# Nanobody design against a bacterial lumazine-binding protein

Target, lumazine-binding protein: MTNDTLDIQRIRQTVQLYFDGMYRSDVEKLKKAFHPSAALMGYFSGNLTRLPLEKWLEMVAARPSPAKNGEEYNMSLVSMDLTETVAVVKVRDYYLGLWFTDYLSLLKIEDTWRIVNKIFHHEPKVKAL

Starting nanobody, numbered sequentially along the chain: QVQLVESGGGSVQAGGSLRLSCAASGTISSFATVGWFRQAPGKEREGVAALYPLFDNTYYADSVKGRFTVSLDNAKNTVYLQMNSLKPEDTALYYCAASPLLDPRGRPSVKAPYWGQGTQVTVSA

A model of the two together, with the target as the first chain:
């Protein structure tokens, strides 16, 4: 097994922690997937949104999970671009009634991969204010 | 099961102001979309304003931008709609609604959202 093959498997494991954390509102899995200094950015309802990880995790914990609400699981990896210790992963996820496209930036730290940034887009598109 | 109770409606002259309140029996910030809707006689219900606690973000319909402000008081578990510079076309039955799903257009149109009974706002010319 090459180093690239092992890195691809470990990145997929981190992305699966992200998916499971989102679907079940599992804050501990999300903490394992993300670097603590990570942030989320994107446009929601036409407004630029920036959430530090800690604030986002609080809001995730404050609500029933998609799984508890009976939402069907629909989360998948679309593409991965890996160079040595850095990677970008594009994913599609159905979350709380909307389709999101996320671009996740990952960094290799020791033998694990951590998401250091998430940018997102939701459908349907809404004009900026 | 969450109950929503609106108050603050009434009659006012054009140019006036009203503040609507929506008190919730459950934790209002746990919903993905919390908002105000209105329905004038003979018209379809439309979204007026919404809050998205997960994104710390708001929505306003074009017809009310700059005149209406939606806000949330977590301690009182209450959502407010401050309505300024009221016009006769703002006359409608105003509903508070909450949904476990995101609706970026301020319309929790998904299955079984929680609704209040509505409060009447009448703006005379």
């Amino acid at each position: 097994m090459t180093n690239d093959t092992l890195d691809i498997q470990r990145i997929r494991q981190t992305v699966q922690l992200y998916f499971d954390g989102m679907y079940r509102s599992d804050v501990e899995k999300l903490k394992k997937a993300f670097h603590p200094s990570a942030a989320l950015m994107g446009y929601f309802s036409g407004n630029l949104t920036r959430l530090p990880l800690e604030k986002w995790l609080e809001m995730v914990a404050a609500r029933p999970s998609p799984a508890k609400n009976g939402e069907e699981y629909n989360m998948s990896l679309v593409s991965m671009d890996l160079t040595e210790t850095v990677a970008v992963v594009k994913v599609r996820d159905y979350y709380l009634g909307l389709w999101f496209t996320d671009y996740l930036s990952l960094l290799k730290i020791e033998d694990t991969w951590r998401i250091v940034n998430k940018i997102f887009h939701h459908e349907p598109k809404v004009k900026a204010l | 099961q969450v109950q929503l109770v609106e108050s603050g409606g009434g009659s006012v002259q054009a140019g006036g102001s009203l503040r609507l309140s929506c008190a919730a029996s459950g934790t209002i910030s746990s919903f993905a979309t919390v908002g105000w809707f209105r329905q004038a006689p003979g018209k379809e219900r439309e979204g007026v304003a919404a809050l998205y606690p997960l994104f710390d973000n708001t929505y306003y319909a074009d017809s009310v931008k700059g005149r209406f402000t939606v806000s949330l008081d977590n301690a009182k578990n209450t959502v407010y709609l401050q309505m300024n510079s009221l016009k006769p076309e703002d006359t409608a039955l105003y509903y508070c609604a909450a949904s476990p799903l995101l609706d970026p257009r301020g319309r929790p149109s998904v299955k079984a959202p929680y609704w209040g009974q509505g409060t009447q706002v009448t703006v005379s010319a």

All structures and binding effects described here were predicted by computation, and none was measured.

Round 1. The binder mutations S30E and F55Q gave a large predicted loss. In the starting design, S30 in CDR1 had lain against target R63 and made a backbone hydrogen bond to it, while F55 in CDR2 had packed against target F44, T49, F100 and F120. The variant could not be placed reliably. A polar amide seemed a poor substitute in such an aromatic patch, though either mutation could have been responsible.

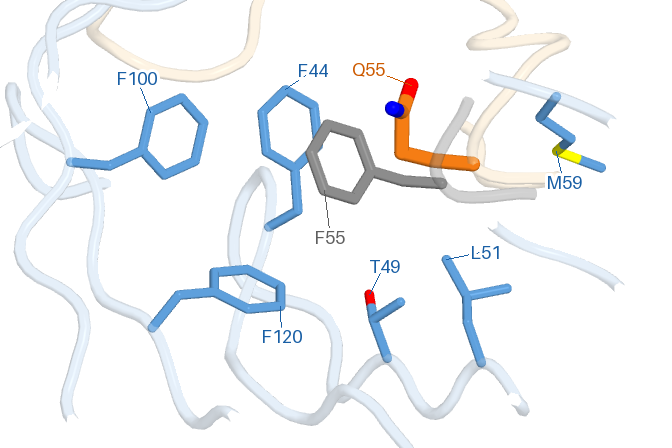
F55Q overlaid on the earlier pose near target F44, F100 and F120, with the old side chain gray, the new one orange and target residues blue. Each close-up shows one of several predicted models, with close polar atoms joined by dashes; a bond that most other predictions lack is treated as absent in the text.

Round 2. L54F with T58L, both in CDR2, also brought a large predicted loss. F54 kept the leucine's contacts with target M59, R63 and Y95 and added W56 and V60. Binder position 58 retained its backbone hydrogen bond to target N47, but neighboring N57 stopped packing against that residue. The bulkier ring may have shifted the loop, since touching more of the target did not help.

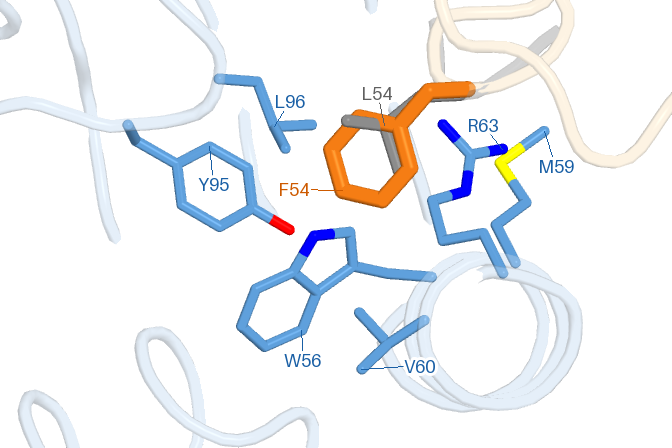
L54F among target W56, M59, V60, R63 and Y95.

Round 3. Pairing F55L with L101M led to a predicted loss. L55 reached only target F44, giving up T49, F100 and F120, and binder N57 again lost its packing on target N47. In CDR3, M101 kept the contact with target L96 and added G97. Leucine was probably too small to replace the phenylalanine ring.

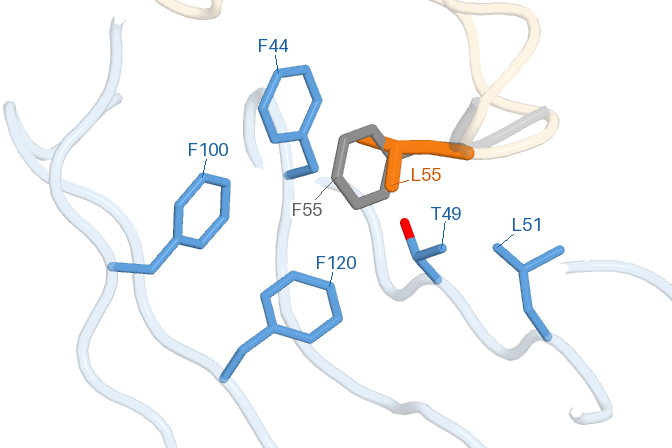
F55L beside target F44, T49, F100 and F120.

Round 4. A large predicted loss followed D56E and P104L. Binder D56 had formed a salt bridge with target K55. P104, in CDR3, had nestled against target F44, S45, L98 and H122, with a backbone hydrogen bond to S45. No dependable pose emerged. Because glutamate preserved the charge, the likelier culprit was removal of the proline, whose rigid ring may have held the loop in shape.

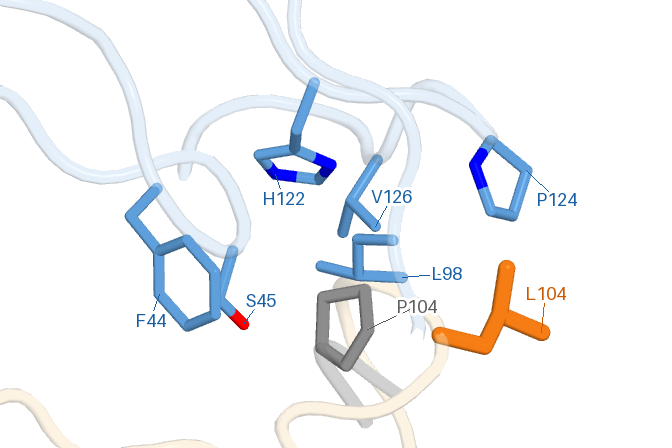
P104L overlaid on the earlier pose, near target F44, S45, L98 and H122.

Round 5. T58W alone produced a predicted gain and became the working design. Like the threonine, the tryptophan made a backbone hydrogen bond to target N47. The gain belonged to this mutation, but the contacts did not explain it.

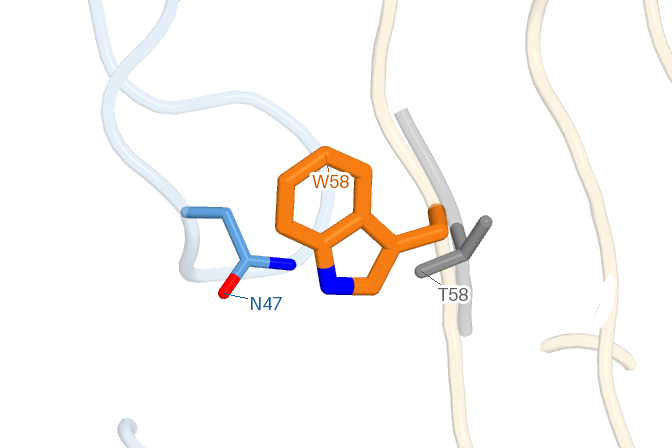
T58W next to target N47.

Round 6. S29F in CDR1 and P53L in CDR2 together caused a large predicted loss. Binder S29 had only grazed target R63, and P53 had grazed M59 and R63. Now F29 rested on target A62, and L53 packed against R63 and hydrogen-bonded to it through the backbone, while binder S30 lost its packing there. The new contacts may have come at the cost of the original loop arrangement.

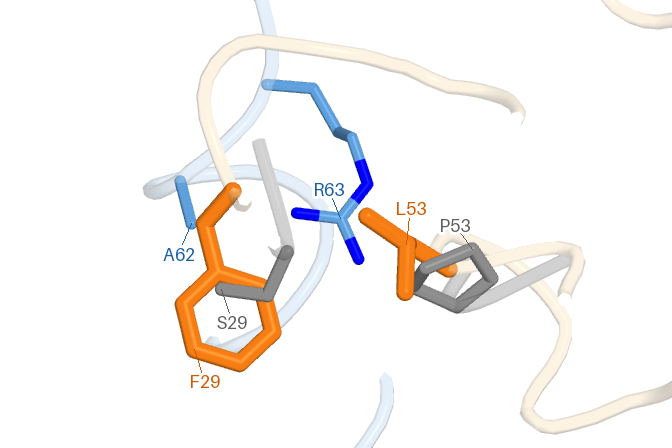
S29F and P53L near target A62 and R63.

Round 7. With L54Y and F55Q, the predicted loss was again large. In the working design, L54 had lain against target M59, V60, R63 and Y95, and F55 against the aromatic patch. The variant had no trustworthy pose, as with F55Q in round 1, which strengthened the suspicion that a polar side chain did not suit that patch.

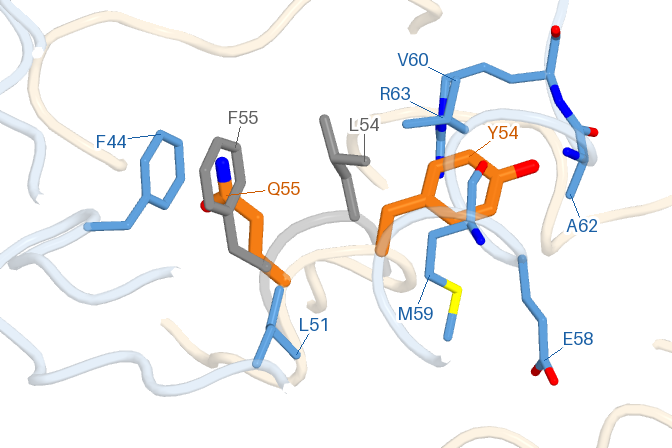
L54Y and F55Q overlaid on the earlier pose, near target F44, M59, V60 and R63.

Round 8. S30M combined with Y52K resulted in a large predicted loss. Binder S30 had contacted target R63, and Y52 in CDR2 had packed on target F44 and S45. The new complex was too uncertain to interpret. Replacing a ring with a charged chain beside target F44 was plausibly costly, although the methionine could also have contributed.

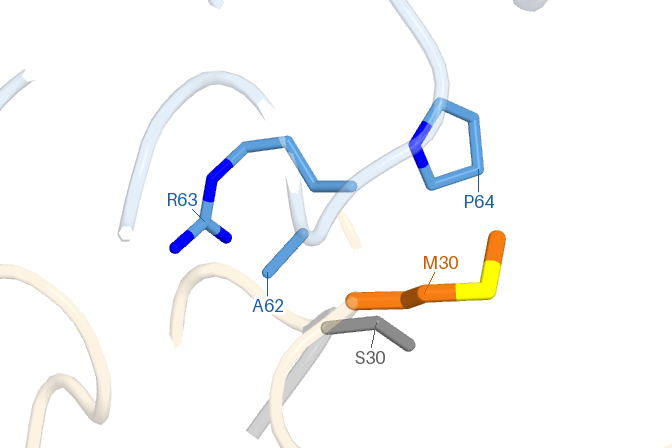
S30M overlaid on the earlier pose, near target A62, R63 and P64.

Round 9. On its own, S30D gave a predicted loss. An acid near an arginine might have formed a salt bridge, but D30 merely brushed target A62, R63 and P64, losing the serine's packing and backbone hydrogen bond. Binder S29 and P53 picked up contacts with R63, and binder P100 made a backbone hydrogen bond to target N69, without making up the difference. Along with the glutamate and methionine variants, this suggested that the site favored a small side chain.

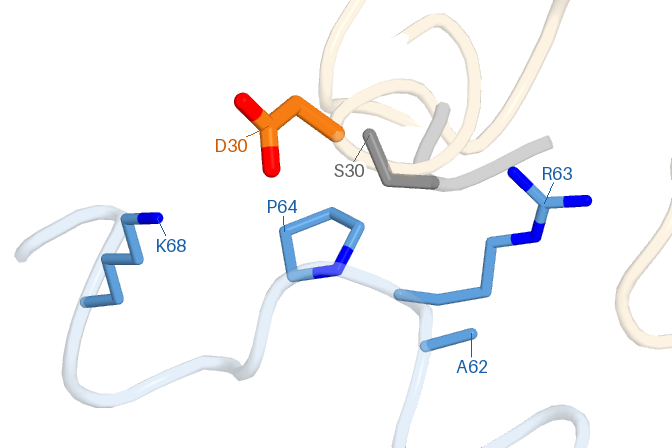
S30D beside target A62, R63 and P64.

Round 10. F55W and K111R came out as a large predicted loss. W55 kept the phenylalanine's partners and added target Y95, but binder N57 lost its packing on target N47. In CDR3, K111 had made no lasting contact, and R111 only skimmed target N69. Aromatic character was apparently not enough, and the larger ring may have displaced CDR2.

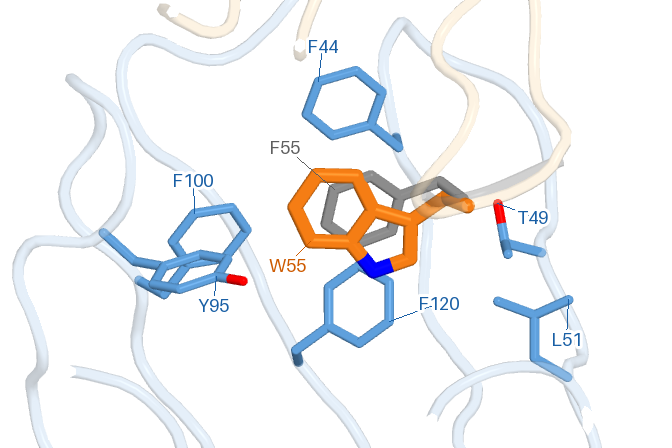
F55W among target F44, T49, Y95, F100 and F120.

Round 11. The pair L54K and R105E yielded a large predicted loss. Binder L54 had occupied the largely nonpolar surface around target M59, V60 and Y95, and R105 in CDR3 had leaned on target P124. No convincing pose was found. Lysine would have brought a positive charge close to target R63, but its effect could not be separated from the charge reversal at binder position 105.

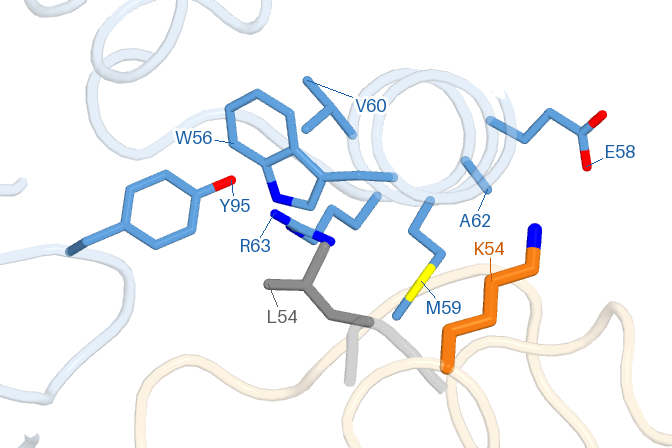
L54K overlaid on the earlier pose, near target M59, V60, R63 and Y95.

Round 12. For L54Y with N57Y, the result was a predicted loss. Y54 kept target V60, R63 and Y95 but let go of M59. Y57 packed on target F44 and N47, abandoning the asparagine's hydrogen bonds to F44, N47 and T49. Binder D56 gained a contact with target M59, and R105 and G106 made backbone hydrogen bonds to target S45. However, binder Y52, W58 and L102 lost contacts with target S45, N47 and F44, respectively. The larger rings seemed to have rearranged the interface at the expense of its polar contacts.

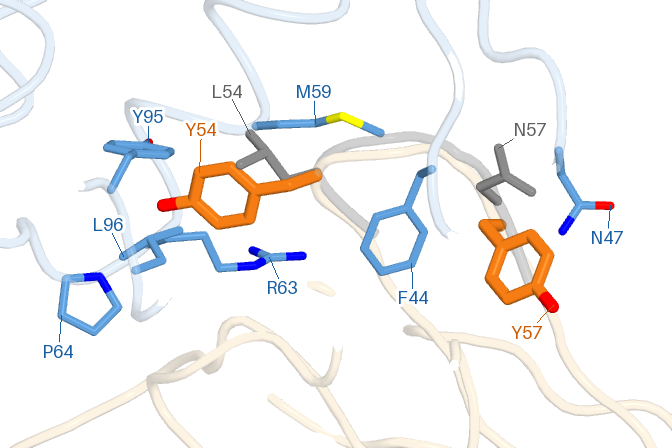
L54Y and N57Y near target F44, N47, M59, R63 and Y95.

Round 13. K111E and P113Y, both in CDR3, delivered a predicted gain and were carried into the working design. Neither position contacted the target consistently, before or after. An indirect effect on loop shape or charge was possible, but the contacts offered no explanation, and neither mutation could be credited alone.

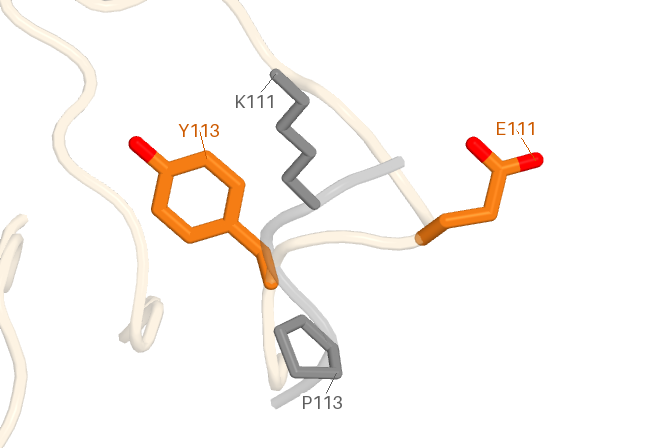
K111E and P113Y with the old binder overlaid on the new pose, and no target residue close enough to be drawn.

Round 14. Adding N57S and G106F gave a predicted gain, and both joined the working design. S57 kept hydrogen bonds to target N47 and the backbone of F44, and now packed on F44 rather than N47. Binder positions 55 and 57 both released target T49, while W58 gained a backbone hydrogen bond to target S45. In CDR3, F106, like the glycine, made no persistent contact. The smaller serine may have let CDR2 settle closer to the target loop at S45, though the phenylalanine could have helped indirectly.

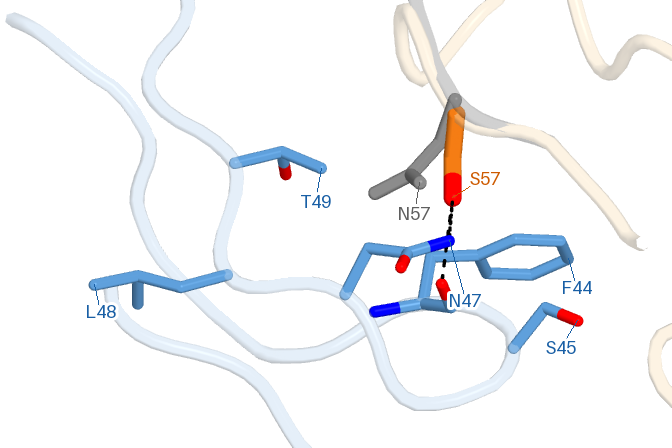
N57S near target F44, S45, N47 and T49.

Round 15. F55R with D56Y incurred a large predicted loss. Binder F55 had been packed against target F44, F100 and F120, whereas D56 by now only glanced off target T49 and L51. The variant's placement was unreliable. Putting a charge into the aromatic patch was the more likely cause.

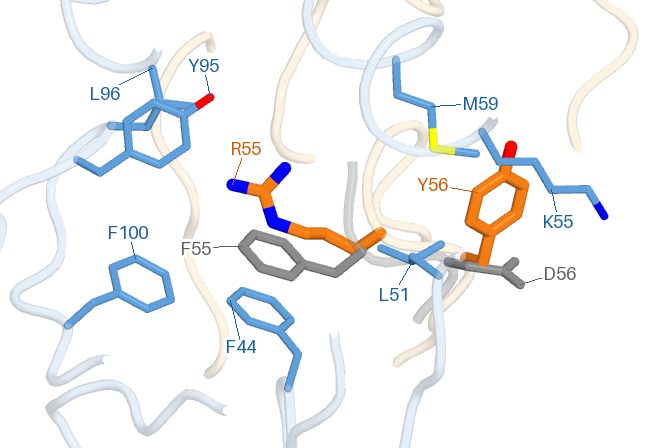
F55R and D56Y overlaid on the earlier pose, near target F44, L51, K55 and F100.

The best design was the one from round 14, carrying T58W, K111E, P113Y, N57S and G106F. It showed a large predicted gain over the start and a confidently modelled interface.

Final sequence: QVQLVESGGGSVQAGGSLRLSCAASGTISSFATVGWFRQAPGKEREGVAALYPLFDSWYYADSVKGRFTVSLDNAKNTVYLQMNSLKPEDTALYYCAASPLLDPRFRPSVEAYYWGQGTQVTVSA

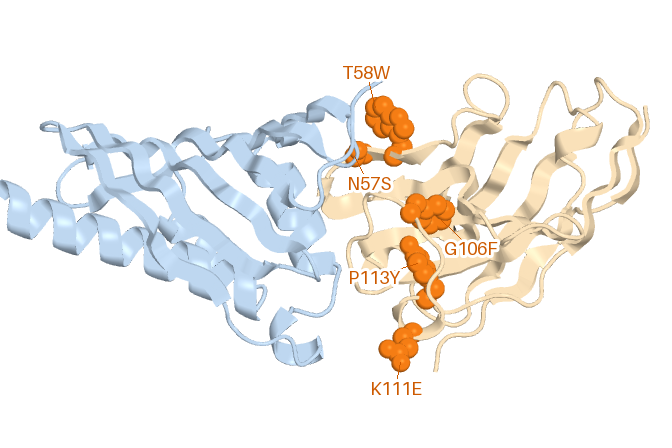
The final complex, with the target pale blue, the binder pale orange and side chains that differ from the start shown as orange spheres.

Overall, the predictions favored a closely fitted hydrophobic core. Binder F55 covered target F44, F100 and F120, and L54 lay on target M59, V60 and Y95. Every variant at either position lost ground, although each carried a second mutation. Binder Y52, L102 and P104 also gathered around target F44, with L101 and L102 against target L96 and R105 against target P124.

At the edges, the predictions favored a small serine at binder position 30 beside target R63, a small hydrogen-bonding side chain at position 57 near target F44 and N47, and tryptophan at position 58. E111, Y113 and F106 came with predicted gains but had no clear interface role. They disfavored polar or charged replacements in the core, resizing L54 or F55, an acid at position 30 and, less certainly, removing the prolines at 53 and 104. Extra contacts alone were a poor guide to predicted binding.